Client: The target is a nuclear transport factor 2 family protein from Burkholderia gladioli: MDVSDKIQAIVDQAAIVSLSHDYASAVDQFDNARFLSLFSDDAIFVGHNGFRYSGRDKISAIVPGLKELFVSTWHAVHQVNVKISGDHATGETYCTARYISRSESRESEVTTMTIRYRDELVRFAEGWRFRCRRQCQTWMEIGPISVFRK

The starting minibinder is: MRRISSEEAYRRLRELERRARFANSDTSIFRLYFRADMLLPRIQFYVRDPRVERFVERILRRLREKFARRQ

Consultant: Every structure and outcome here is a computed prediction, not a lab result.

Client: Binder Phe30 touches target Gly65 and Leu66, Arg35 touches Leu69, Arg42 pairs with Glu109, and Gln71 hydrogen-bonds to Arg52's backbone. Claim: F30Q+R35A+R42G+Q71N binds better than the parent sequence, meaning the best so far. Agree or disagree?

Consultant: Disagree; predicted binding is far worse, with no reliable placement. Losing hydrophobic packing and a salt bridge together may explain it.

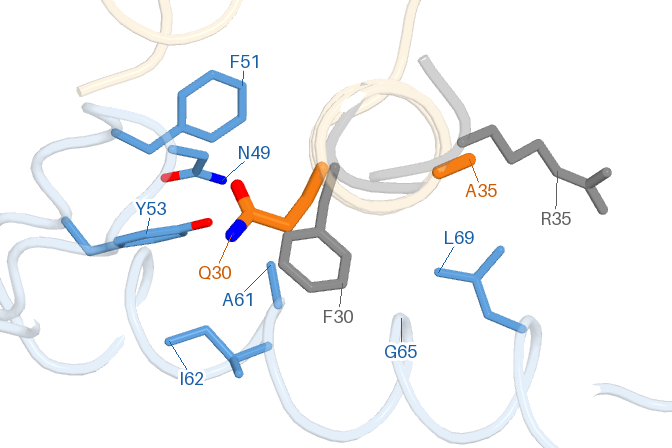
F30Q and R35A overlaid on the parent's pose near target Phe51, Gly65 and Leu69, with old side chains gray, new ones orange and target residues blue. Each close-up shows one of several predicted models, with close polar atoms joined by dashes; the discussion ignores those that don't recur across predictions.

Client: Suppose someone swaps in Y33H+D37S+P41R+L63I. Binder Tyr33 touches target Asn49 and Phe51, Asp37 hydrogen-bonds to His48, and Pro41 and Leu63 graze Met140 and Phe51 respectively. An upgrade?

Consultant: No, a predicted downgrade. Binder Ser37 hydrogen-bonds to target Asn49 instead and Arg41 reaches Met140, but His33 loses Asn49. The smaller ring may cover this patch less well.

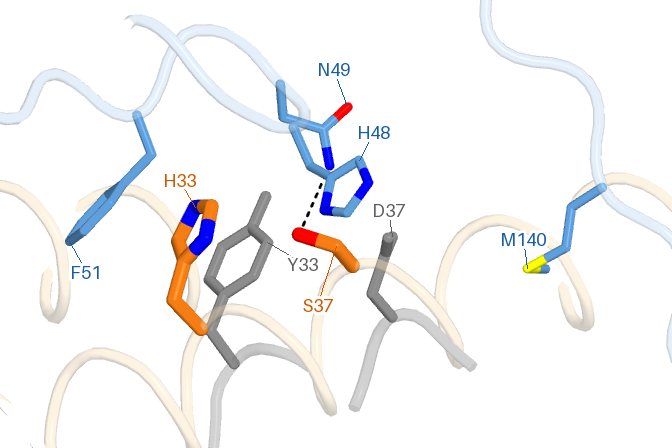
Y33H and D37S beside target His48, Asn49 and Phe51.

Client: Will D37F alone, giving up that hydrogen bond to target His48, let the binder engage more strongly?

Consultant: Yes, more strongly in the prediction. Binder Phe37 lies against target His48, Asn49, Met113 and Met140. A ring probably suits the methionines better than a charged group that is costly to bury. D37F joins the parent sequence.

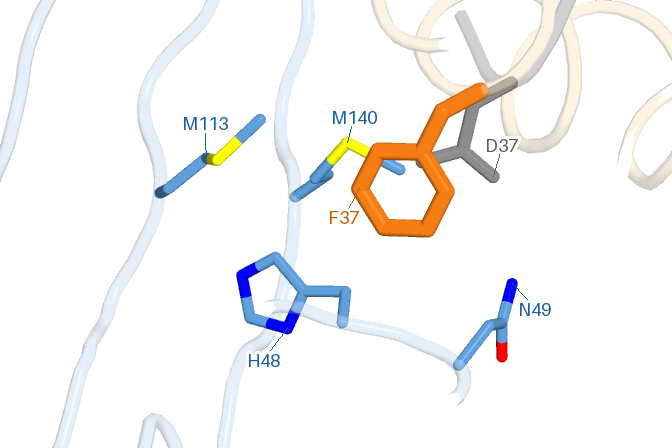
D37F among target His48, Asn49, Met113 and Met140.

Client: Binder Asp26 forms a salt bridge with target Lys58, while Tyr33 touches Phe51 and hydrogen-bonds to His48's backbone. How does binding shift, if at all, with D26T+Y33H?

Consultant: Predicted binding shifts sharply downward. Binder His33 keeps both contacts, while Thr26 touches target Lys58 and Ala61 without the salt bridge. That loss is a plausible cause, though His33 may share responsibility.

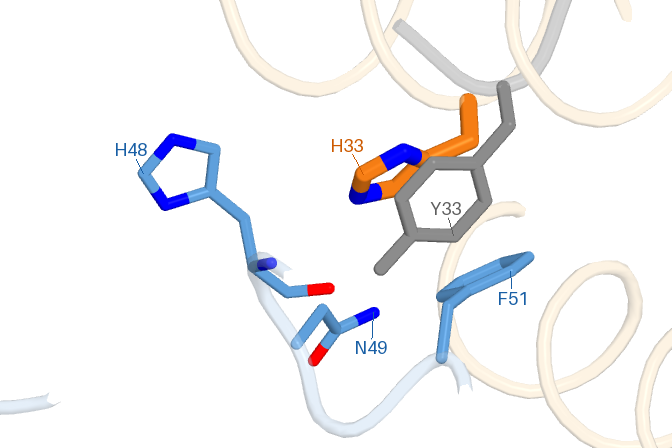
Y33H near target His48, Asn49 and Phe51.

Client: Binder Phe37 meets target His48, Asn49, Met113 and Met140. Claim: F37Y improves on it. Agree?

Consultant: Disagree; the models put it about equal. Tyrosine keeps the same partners, suggesting the ring does the work. Phe37 stays.

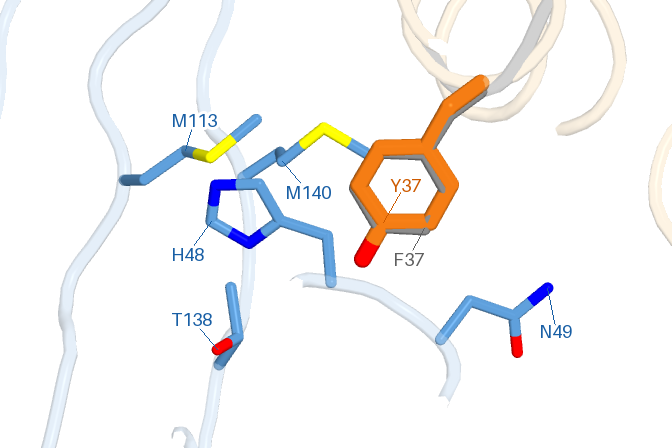
F37Y with target His48, Asn49, Met113 and Met140.

Client: Suppose we try R31M+R64A. Binder Arg31 touches target Gly65, Glu68 and Leu69; Arg64 touches Phe51 and hydrogen-bonds to Asn49's backbone. Is that an upgrade?

Consultant: No, a computed downgrade. Binder Met31 loses target Gly65, and Ala64 cannot make the hydrogen bond. Either loss could matter.

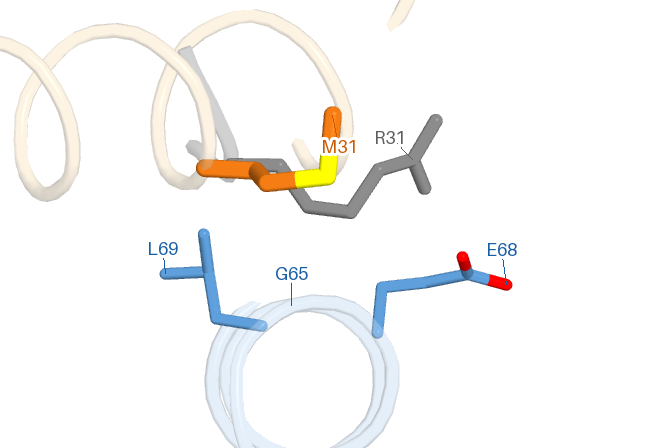
R31M beside target Gly65, Glu68 and Leu69.

Client: Binder Phe30 sits against target Tyr53, Ile62, Gly65 and Leu66. Will F30Y strengthen engagement?

Consultant: No, it is predicted to bind far less strongly. Binder Tyr30 leaves target Tyr53 and Ile62 for Phe51 and Leu69. Unlike position 37, this largely hydrophobic pocket apparently cannot accommodate the hydroxyl.

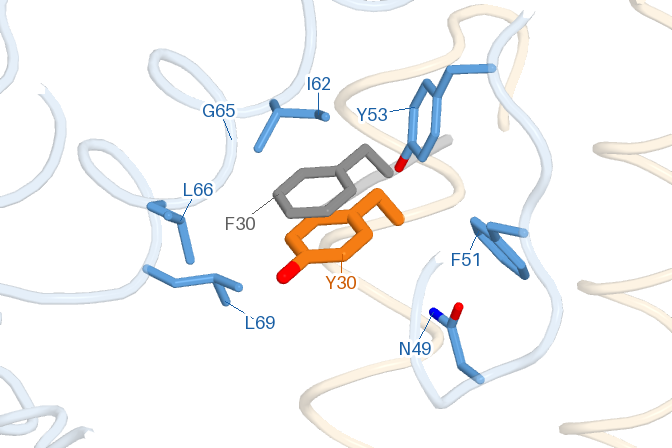
F30Y among target Phe51, Tyr53, Ile62, Leu66 and Leu69.

Client: Binder Met38 touches target Phe70 and Thr111; Phe67 touches Phe51, Tyr53, Lys58 and Ala61. Which way does M38N+F67L move binding?

Consultant: Far downward in the prediction, which finds no dependable arrangement. Short, polar asparagine probably replaces methionine poorly, and leucine may lack reach, but their effects cannot be separated.

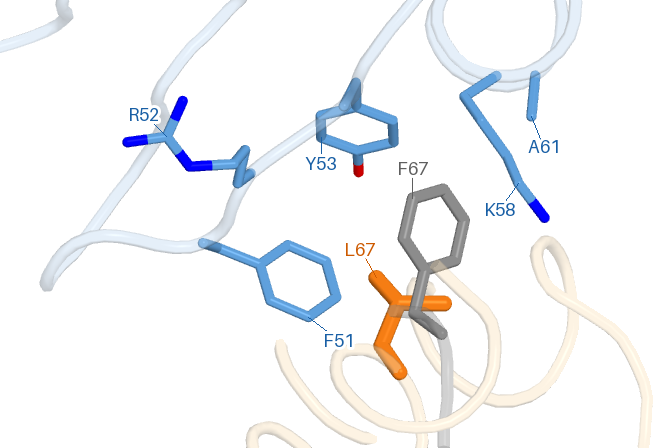
F67L near target Phe51, Tyr53, Lys58 and Ala61.

Client: Claim: M1A+F30H+F34L+R42N is a better binder. Binder Met1 touches target Ile142, Phe30 fills its pocket, Phe34 meets Leu66, Leu69, Phe70, Tyr99 and Met113, and Arg42 pairs with Glu109. Agree?

Consultant: Disagree; modelled binding is much worse. Binder His30 gains hydrogen bonds to target Tyr53 and the Ala61 and Ile62 backbones, but Leu34 touches only Gly65 and Leu69. The Ile142 packing and salt bridge also go. The new bonds seemingly cannot repay those losses.

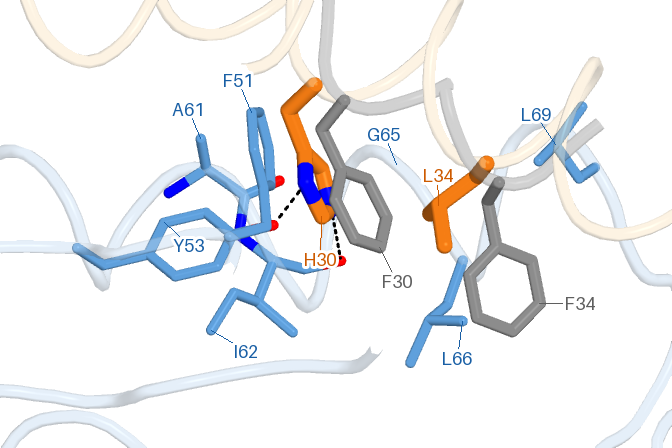
F30H and F34L near target Tyr53, Ile62, Gly65 and Leu69.

Client: Binder Gln71 currently has no lasting target contact. Would Q71R be an upgrade?

Consultant: No, more of a wash by prediction. Binder Arg71 only brushes target Lys58, probably because the tail is mobile. Gln71 stays.

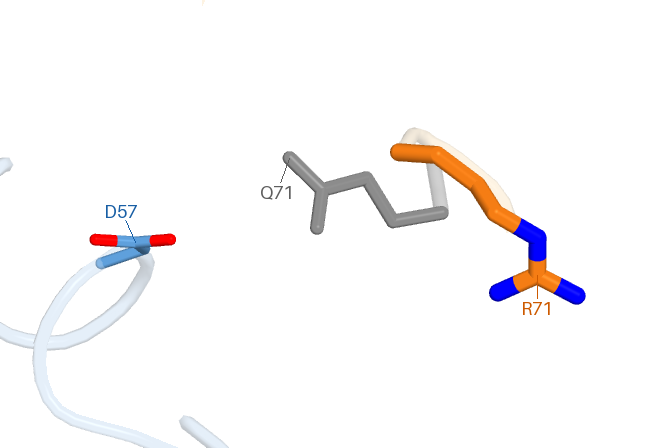
Q71R near target Asp57.

Client: Binder Phe34 occupies the target's Leu66, Leu69, Phe70, Tyr99 and Met113 cluster, and Arg64 holds Asn49 and Phe51. Will F34L+R64L bind more strongly?

Consultant: No, far less strongly, the models say. Binder Leu34 keeps only target Leu69, and Leu64 keeps Phe51 without the Asn49 hydrogen bond. Leucine again looks too small for the cluster, although neither F34L mutant isolates that swap.

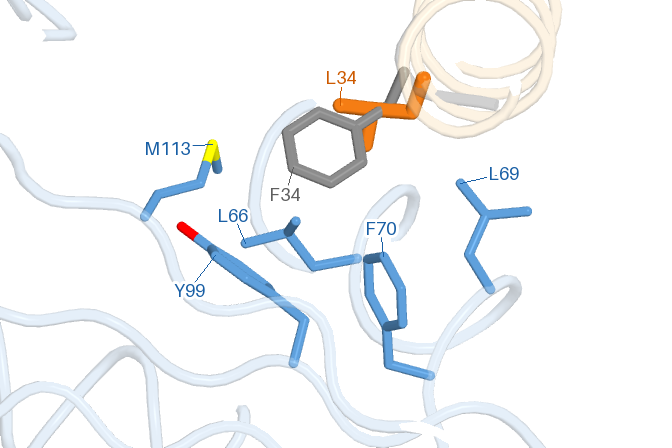
F34L facing target Leu66, Leu69, Phe70, Tyr99 and Met113.

Client: Binder Arg2 has no regular target partner, and Thr27 touches target Pro64. How does binding shift with R2L+T27V?

Consultant: It shifts upward in the prediction. Binder Leu2 settles on target Ile142 and Gly143, as Met1 lets go of Ile142, and Val27 adds Ala61. Both plausibly match nonpolar surfaces better, and both enter the parent sequence.

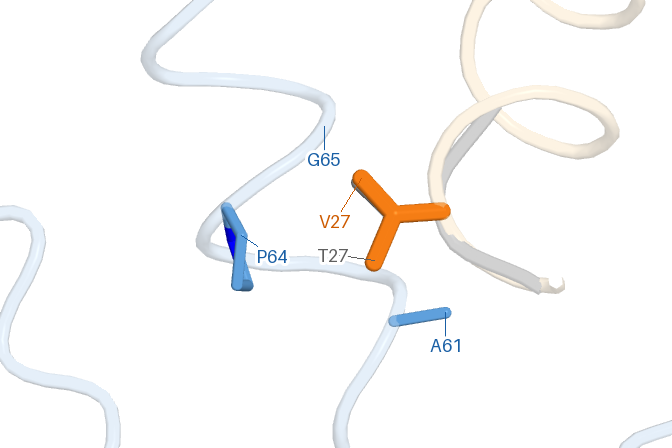
T27V beside target Ala61, Pro64 and Gly65.

Client: Binder Phe30 fills the target's Ile62 pocket, Arg31 touches Glu68 and Leu69, Tyr33 hydrogen-bonds to His48's backbone and Asn49, and Phe67 meets Phe51, Tyr53 and Lys58. Claim: F30M+R31V+Y33F+F67M binds better. Agree?

Consultant: Agree, it is predicted to bind better. The methionines keep most of the rings' partners, binder Val31 adds target Gly65, and Phe33 rests on Asn49 and Phe51 without hydrogen bonds. Binder Arg64 gains a bond to Asn49. Flexible nonpolar chains may fit more snugly, but credit is shared, and all four swaps carry forward.

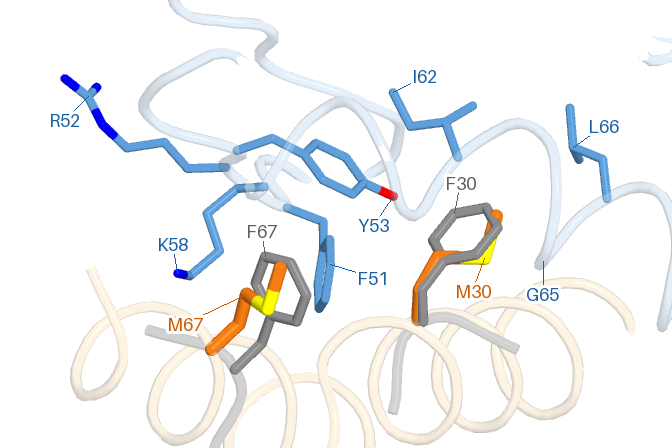
F30M and F67M among target Phe51, Tyr53, Lys58, Ile62 and Leu66.

Client: Suppose binder Val52, which stays clear of the target, gets the swap V52I. An upgrade?

Consultant: No, a predicted wash, likely because isoleucine stays clear too. Val52 remains.

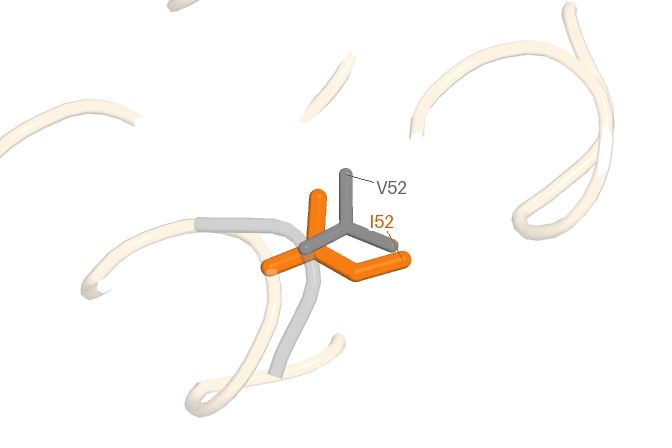
V52I, with no target residue close enough to draw.

Client: Binder Leu2 touches target Glu109, Ile142 and Gly143. Will L2F engage more strongly?

Consultant: No, about as strongly in the models. Phenylalanine keeps target Ile142 and Gly143 but drops Glu109, so extra bulk seems to add little. Leu2 stays.

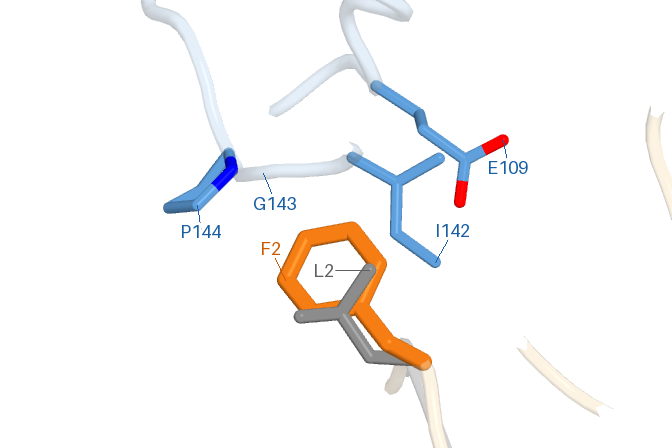
L2F near target Glu109, Ile142 and Gly143.

Client: Binder Phe33 touches target Asn49 and Phe51, Arg35 touches Leu69, and Leu60 and Leu63 skim Asn49 and Phe51 respectively. What shift comes with F33K+R35H+L60E+L63V?

Consultant: A downward one is predicted. Binder Lys33 keeps only target Phe51, His35 hardly reaches Leu69, and Glu60 and Val63 lose contact. Salt bridges appear from binder Arg12 to target Glu109 and Arg19 to Glu68, but apparently cannot replace the packing.

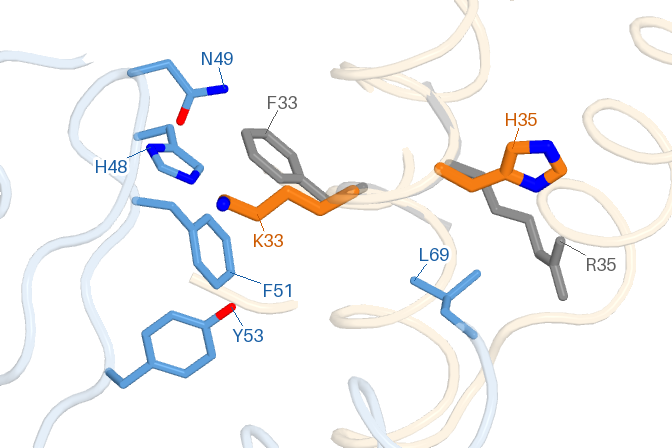
F33K and R35H near target Asn49, Phe51 and Leu69.

Client: Binder Met1 grazes target Glu109, Leu2 covers Glu109, Ile142 and Gly143, Ile29 touches Phe51, and Leu40 grazes Met140. Claim: M1N+L2W+I29E+L40H binds better. Agree?

Consultant: Disagree; predicted binding is far worse, with no trustworthy placement. A charge against target Phe51 or an oversized tryptophan could be responsible.

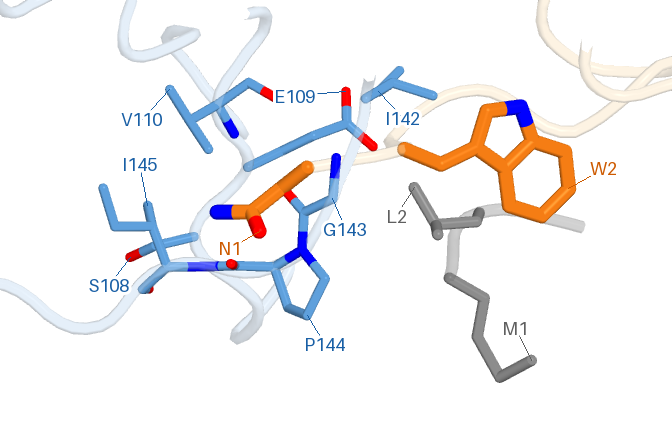
L2W and M1N overlaid on the parent's pose near target Glu109, Ile142 and Pro144.

Client: Which design comes out best?

Consultant: The one combining R2L+T27V+F30M+R31V+Y33F+D37F+F67M, predicted to bind far better than the start, with a confidently modelled interface: MLRISSEEAYRRLRELERRARFANSDVSIMVLFFRAFMLLPRIQFYVRDPRVERFVERILRRLREKMARRQ

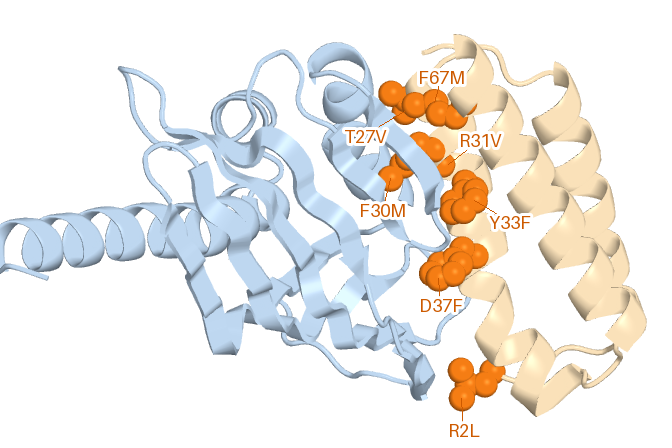
The final complex, with the target pale blue, the binder pale orange and changed side chains as orange spheres.

Client: What does this target want from a binder?

Consultant: The predictions favor a hydrophobic face on the binder's second helix. Position 30 suits methionine or phenylalanine against target Ile62 and Leu66, and position 37 suits phenylalanine or tyrosine against His48, Met113 and Met140. On evidence from combined swaps, they also favor binder Phe34 and Met38 around target Phe70, Phe33 and Met67 on Phe51, valines at 27 and 31 along the target's helix, and a nonpolar residue at 2 on Ile142.

Polar links worth keeping appear to be binder Asp26 to target Lys58, Arg42 to Glu109 and Arg64 to Asn49. The predictions most clearly disfavor tyrosine at binder position 30. More tentatively, they argue against shrinking Phe34 or putting polar side chains at 29, 30 and 38, or histidine or lysine at 33.